Q: The target is the LPS export ABC transporter periplasmic protein LptC.

Target sequence: MRYLLLASILLFLACSKRGEKKETESQEVLRGVRITETRLGKKSWELFARRVEEFRDTTRVYDFVLYFYDEKGSKTSELWADSGVVFQDKGDMKALGKVRVYTQEGDTLYTTSLRWMEREKKIISESPVEIHSRGRVLYGKGLISDARLSNVEILGKIRGKSE

Starting minibinder: MSEMEKKIIKVIAAAIVILIRRLALSIDDDEDDERTITAEHEVPVDESDFEPPVPPGDYVFEITVTVTFRKTGGTVYITVKVEVTFRKKKKQ

Here is the predicted structure of the unmutated complex.
């Protein structure tokens, strides 16, 4: 019991300063990772990852899926990626590789890079994007969206195709 | 303290700090709030790290860390729960 409190305090102090001393990175490796957040007894998001690596300022995540839930606890979307980075100071995130987002409404998004901007509560991409919605396929370069993909703005060149 | 115990404590401490930072970034300025993050993962263990030797195998610690943030009447309460289970994994 008391060692858990002491360990928390010591780790906090060890992670307090960036760039003060350059060392060989000490890497914590986690496997078979499941992280679940609940708010008022209901899930808000859930992460499943094959492997997670912890660094001083970042967390790297591999072969993962993120599930997102609404206030009623119903799943609203999911994001799959080959890898990701969490920037611990601001909570910003990147998803990299074969990135796929699926919504409850049956829409899908494919790209190679997505960023979550924590302060703005926005999803951003500067990469080519491919969106499948209601039997149509849209292509563009760049995207700005809310977290639920309810309001998606495709940037750059857009090309549509019916299926 | 064994090398094994030091490794496990270090992993648990890192998980606690990350979860606390995650909760802090997620909290609205609402008057009252309660959020919980649970992280479940495995830490592989070398057979050579055991003081009495153990048979060859794939050994892991299964670790669950739960951090609850509760804000009530302007006061913040943080609760941490840690569960550790030592297991030999089966091959399938």
């Amino acid at each position: 019991m008391r060692y858990l409190l002491l360990a928390s305090i010591l780790l906090f102090l060890a992670c307090s300063k960036r760039g003060e001393k350059k060392e060989t990175e000490s890497q914590e490796v986690l496997r078979g990772v499941r992280i679940t957040e609940t708010r008022l007894g209901k899930k808000s998001w859930e992460l499943f990852a094959r492997r997670v690596e912890e660094f001083r300022d970042t967390t790297r995540v591999y072969d993962f899926v993120l599930y997102f839930y609404d206030e009623k606890g119903s799943k609203t979307s999911e994001l799959w990626a080959d890898s990701g980075v969490v920037f611990q100071d601001k909570g910003d995130m990147k998803a990299l590789g074969k990135v796929r987002v699926y919504t409850q409404e049956g829409d899908t998004l494919y790209t190679t890079s997505l960023r979550w901007m924590e302060r703005e509560k926005k999803i951003i991409s500067e990469s080519p994007v491919e969106i499948h919605s209601r039997g149509r396929v849209l292509y563009g370069k760049g995207l700005i969206s809310d977290a639920r993909l309810s309001n998606v703005e495709i940037l750059g060149k857009i090309r549509g195709k019916s299926e | 303290m064994s090398e094994m115990e030091k490794k496990i404590i270090k992993v648990i401490a890192a998980a606690i700090v990350i979860l606390i930072r995650r909760l802090a970034l997620s909290i609205d300025d609402d008057e009252d709030d309660e959020r919980t993050i649970t992280a479940e993962h495995e830490v592989p263990v070398d057979e050579s790290d055991f003081e009495p030797p153990v048979p060859p195998g794939d050994y892991v610690f299964e670790i669950t860390v739960t951090v609850t943030f509760r804000k009530t009447g302007g006061t913040v309460y943080i609760t941490v729960k840690v569960e550790v289970t030592f297991r030999k994994k089966k091959k399938q």

A: Every structure and binding effect here is computed, not measured.

Q: The first variant makes binder mutations I9→Y, A14→L, I16→N and E34→D. Only E34 has a steady contact, pairing backbones with target L40. What is the predicted consequence for binding?

A: Essentially none, so the starting design remains the template. L14 packs against target L30, I35 and V52, and D34 keeps the pairing. But the binder shifts, losing its K10 salt bridge to target E28 and its E42 backbone bond to target R31. Gains and losses may cancel.

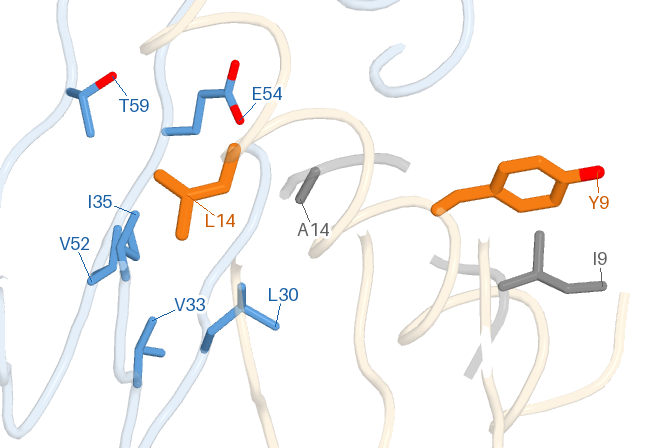
A14→L and I9→Y near target L30, I35 and V52, with old side chains gray, new ones orange and target residues blue. Here and below, any dashes link polar atoms that lie close in one sampled model; only those that persist from model to model count as bonds in the text.

Q: Take H41→F with T85→E. H41 rests against target L30 and V33, while T85 has no lasting contact. Which way does predicted binding move?

A: Sharply upward, and this becomes the template. F41 meets the same two residues, and E85 stays off the target. Phenylalanine plausibly suits that greasy patch better than polar histidine, though the pair does not separate the two mutations.

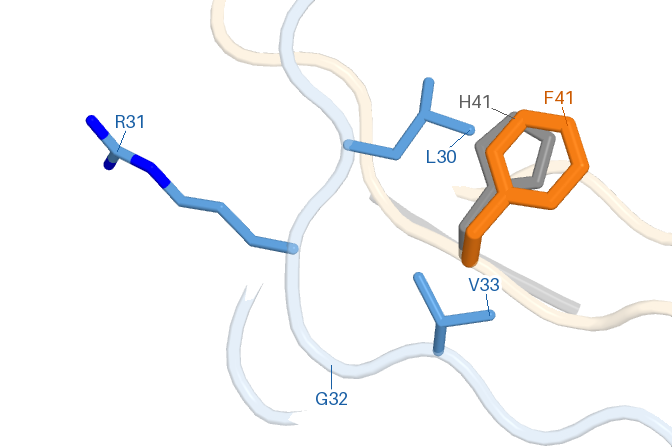
H41→F beside target L30 and V33.

Q: Consider I18→V, E34→V, I37→M and E40→P. I18 grazes target E54 and Q88, I37 packs against target E37, and E34 and E40 pair backbones with target L40 and R34. Is binding predicted to improve?

A: No, it falls steeply, with no reliable placement of the binder. Proline lacks the amide hydrogen used in strand pairing, making P40 a suspect, though any of the four could contribute.

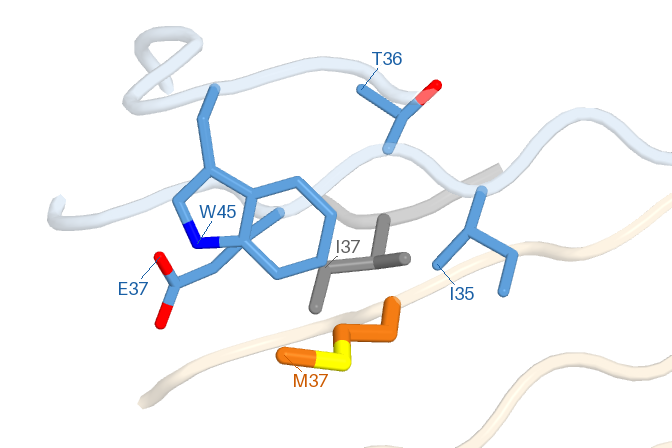
I37→M near target I35, E37 and W45.

Q: In K7→H, the helix lysine only brushes target E28. Is predicted binding stronger or weaker?

A: Neither; about equal, and the template stays. Histidine brushes E28 too, so this position probably contributes little.

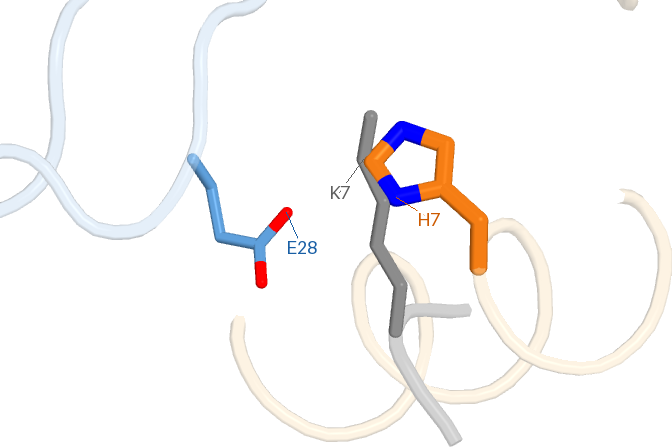
K7→H near target E28.

Q: What does F41→L, replacing the ring against target L30 and V33, do to predicted binding?

A: It weakens it. Leucine reaches both residues, while binder V11 loses target E28 and binder R21 gains a salt bridge to target E54. Being hydrophobic seems insufficient at 41; the broader ring probably covers the patch better.

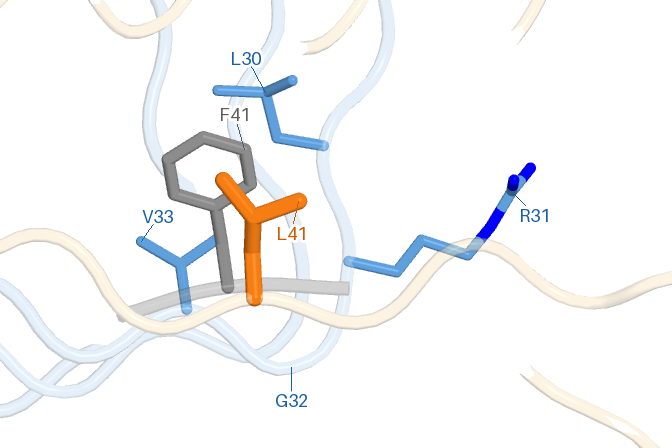
F41→L beside target L30 and V33.

Q: Take V17→Q, E34→Q, E40→W and F41→R. V17 skims target S8, E34 and E40 pair with the target strand, and F41 covers target L30 and V33. Where does predicted binding go?

A: Far downward, and no trustworthy complex emerges. A charged arginine on that hydrophobic patch is a likely cause, but it is not tested alone.

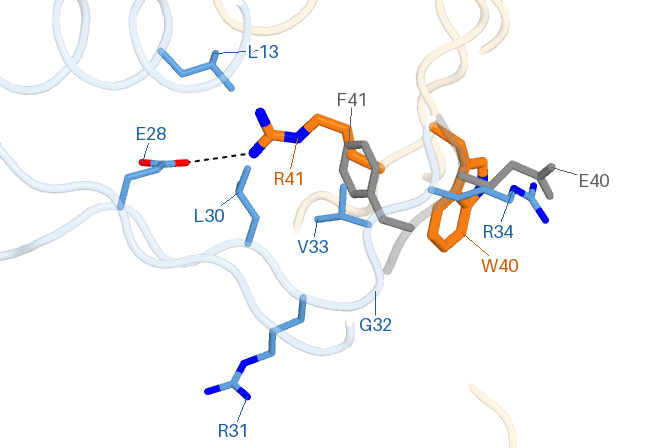
F41→R and E40→W near target L30, V33 and R34.

Q: E40 both packs against target R34 and bonds to its backbone. Does E40→V enhance predicted binding?

A: No, it is about unaltered, so the template keeps E40. Valine loses the packing but retains the backbone bond, which seems to be what matters here.

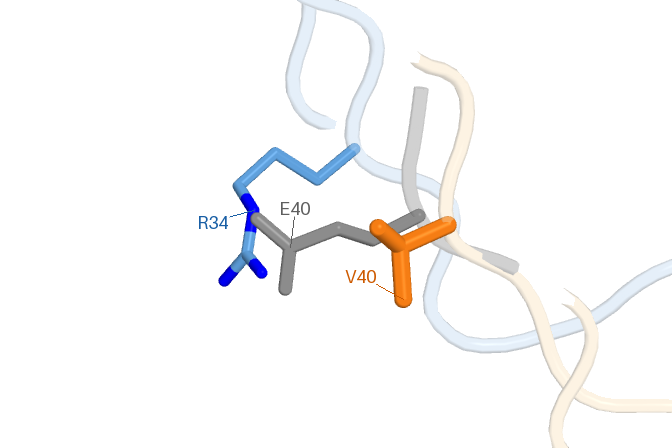
E40→V beside target R34.

Q: Consider R21→D, R22→V, E40→I and F41→L. R21 grazes target Q88 and D89, R22 forms a salt bridge with target E118, E40 pairs with target R34, and F41 covers target L30 and V33. Is predicted binding stronger or weaker?

A: Much weaker. The binder shifts, V22 trades the salt bridge for packing on target W45, and L41 reaches only target V33. I40 keeps its pairing. F41→L is already unfavorable alone, and removing two positive charges near acidic target residues may add to the cost.

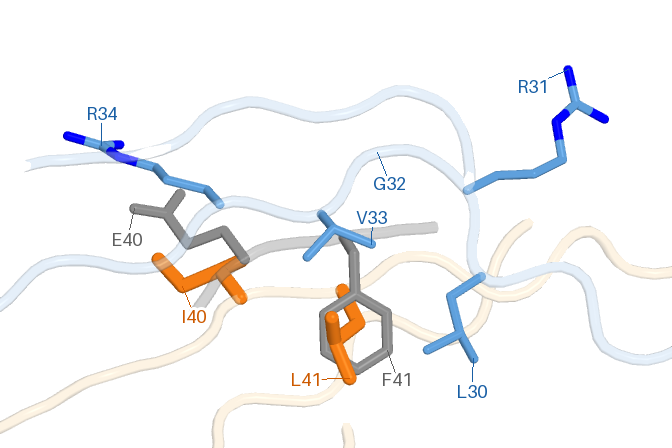
F41→L and E40→I near target L30, V33 and R34.

Q: A39 packs against target I35, and E42 against target R31, with a backbone bond too. What is the predicted effect of A39→V with E42→Q?

A: Binding weakens. V39 still meets I35, and Q42 keeps only the backbone bond. The binder moves, breaking its R22 salt bridge to target E118. Extra bulk at 39 or lost charge at 42 could be responsible.

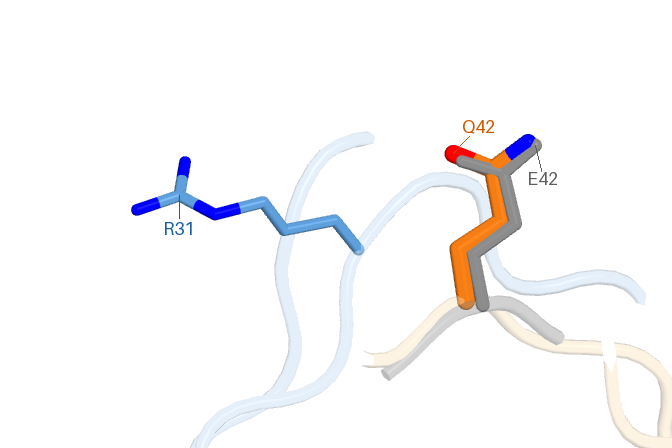
E42→Q beside target R31.

Q: Take R21→L, R22→N, L25→A and E34→N. R21 brushes target Q88 and D89, R22 bridges to target E118, L25 grazes target K90 and E118, and E34 pairs with target L40. Which direction does predicted binding take?

A: Downward. In a shifted pose, L21 and A25 make no steady contact, N22 meets target L5 and S8, and N34 stays paired. The helix has probably lost its grip around target E118.

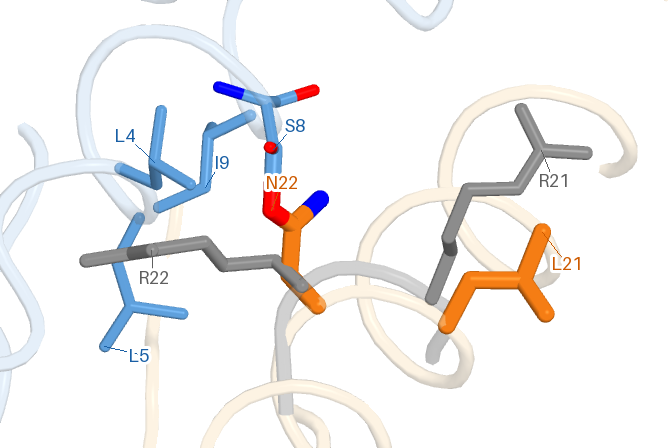
R22→N and R21→L near target L5 and S8.

Q: T36 pairs backbones with target T38. Is T36→F expected to enhance binding?

A: No, it reduces it. F36 keeps the bond and adds packing against T38, but the binder shifts. The contacts do not explain the loss.

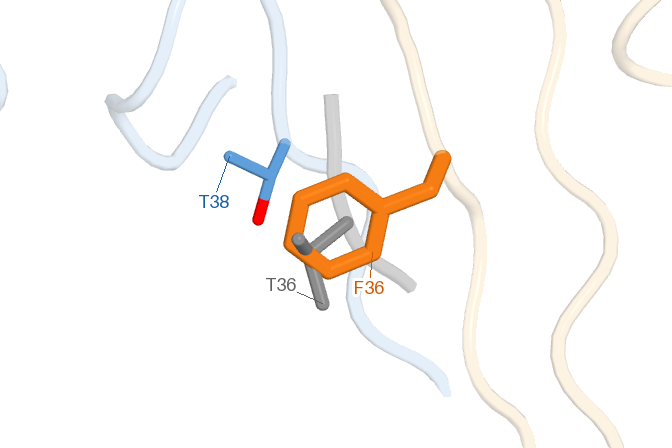
T36→F beside target T38.

Q: Binder R35 lies against the likewise positive target R39. Is R35→Y predicted to bind more strongly or weakly?

A: More strongly, and it becomes the template. Y35 packs against target E37 and R39 and hydrogen-bonds to R39, while binder S26 gains a hydrogen bond to target E37. Replacing charge repulsion with a polar ring probably helps.

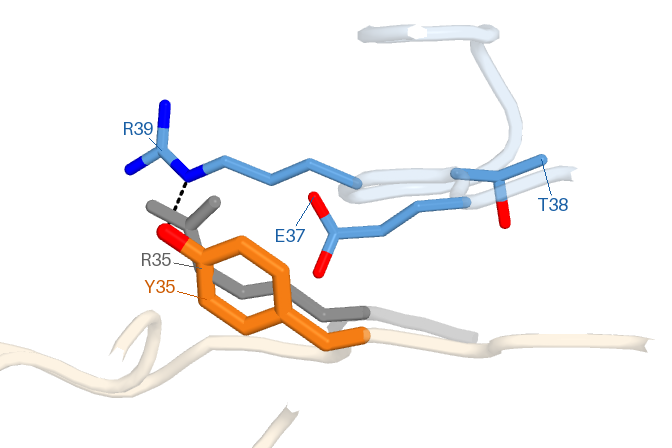
R35→Y beside target E37 and R39.

Q: I9 has no steady contact, while R22 now forms salt bridges with target E37 and E118 and leans on target W45. What do I9→L and R22→S do to predicted binding?

A: It becomes far weaker. Neither new residue holds the target, and binder L23 and I37 lose some packing. Serine is short and uncharged, so the missing salt bridges are the likelier cause.

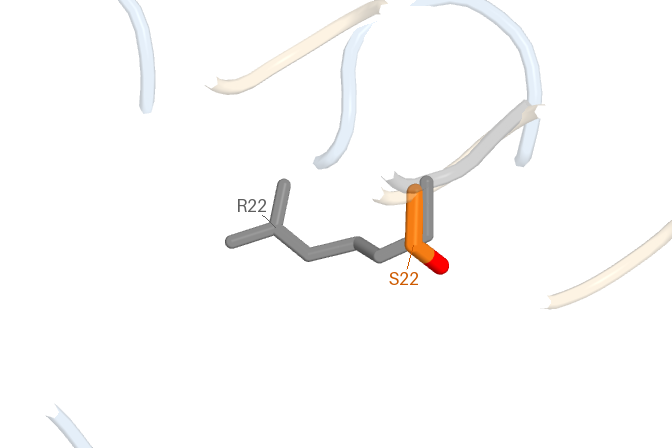
R22→S, with no target residue near enough to draw.

Q: Consider V11→Q, Y35→R, I37→A and V54→L. V11 touches target E28, Y35 holds target E37 and R39, I37 packs against target I35, E37 and W45, and V54 has no steady contact. Which way does predicted binding move?

A: Upward, making this the template. Q11 hydrogen-bonds to the backbone of target V29 and packs against target L30. R35 bridges to target E37 but again sits near target R39, A37 makes only light contact, and L54 none. The binder shifts, and its E34 loses the pairing with target L40. Q11's new bond may help, but no mutation can be singled out.

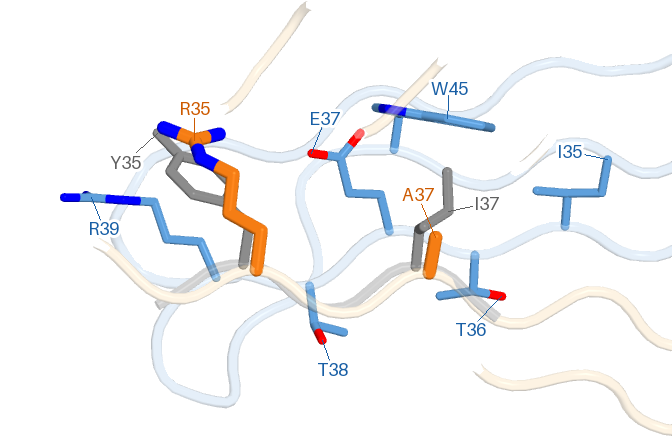
Y35→R and I37→A near target I35, E37, R39 and W45.

Q: R22 still bridges to target E37 and E118 and rests on target W45. Does R22→G enhance predicted binding?

A: No, it reduces it. G22 loses those contacts and the binder shifts, although its E34 regains target L40. This lone mutation supports a role for the arginine, though glycine may also loosen the helix.

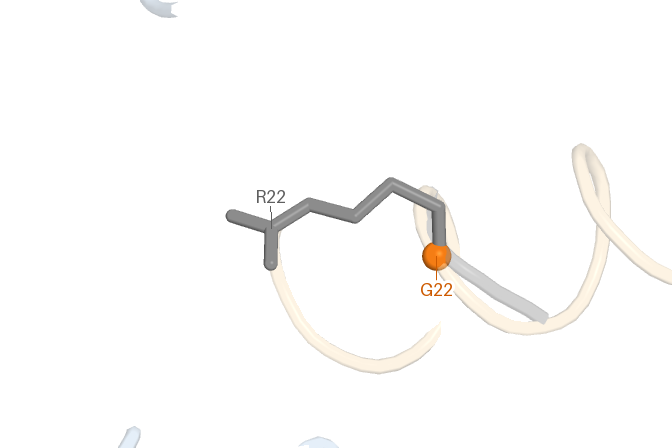
R22→G, with no target residue near enough to draw.

Q: Which design comes out best, and what does this target want?

A: The best carries V11→Q, I37→A, H41→F, V54→L and T85→E, with arginine back at 35. It is predicted to bind far better than the start, with a confidently modelled interface.

Final sequence: MSEMEKKIIKQIAAAIVILIRRLALSIDDDEDDERTATAEFEVPVDESDFEPPLPPGDYVFEITVTVTFRKTGGTVYITVKVEVEFRKKKKQ

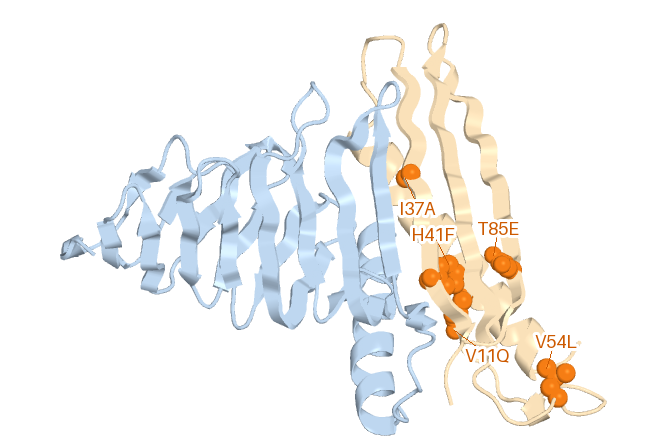
The final complex, with the target pale blue, the binder pale orange and side chains that differ from the start as orange spheres.

A: The predictions favor a binder strand whose positions 36, 38, 40 and 42 pair backbones with target T38, T36, R34 and R31. They favor phenylalanine at 41, over target L30 and V33, and arginine at 22, reaching target E37 and E118. At 35, tyrosine beats arginine in isolation, though the best design has arginine. Glutamine at 11 is promising but untested alone, and positions 7 and 40 tolerate histidine and valine. They argue against leucine at 41, phenylalanine at 36 and replacing R22, and, from combined mutations only, against proline at 40 or a charge at 41.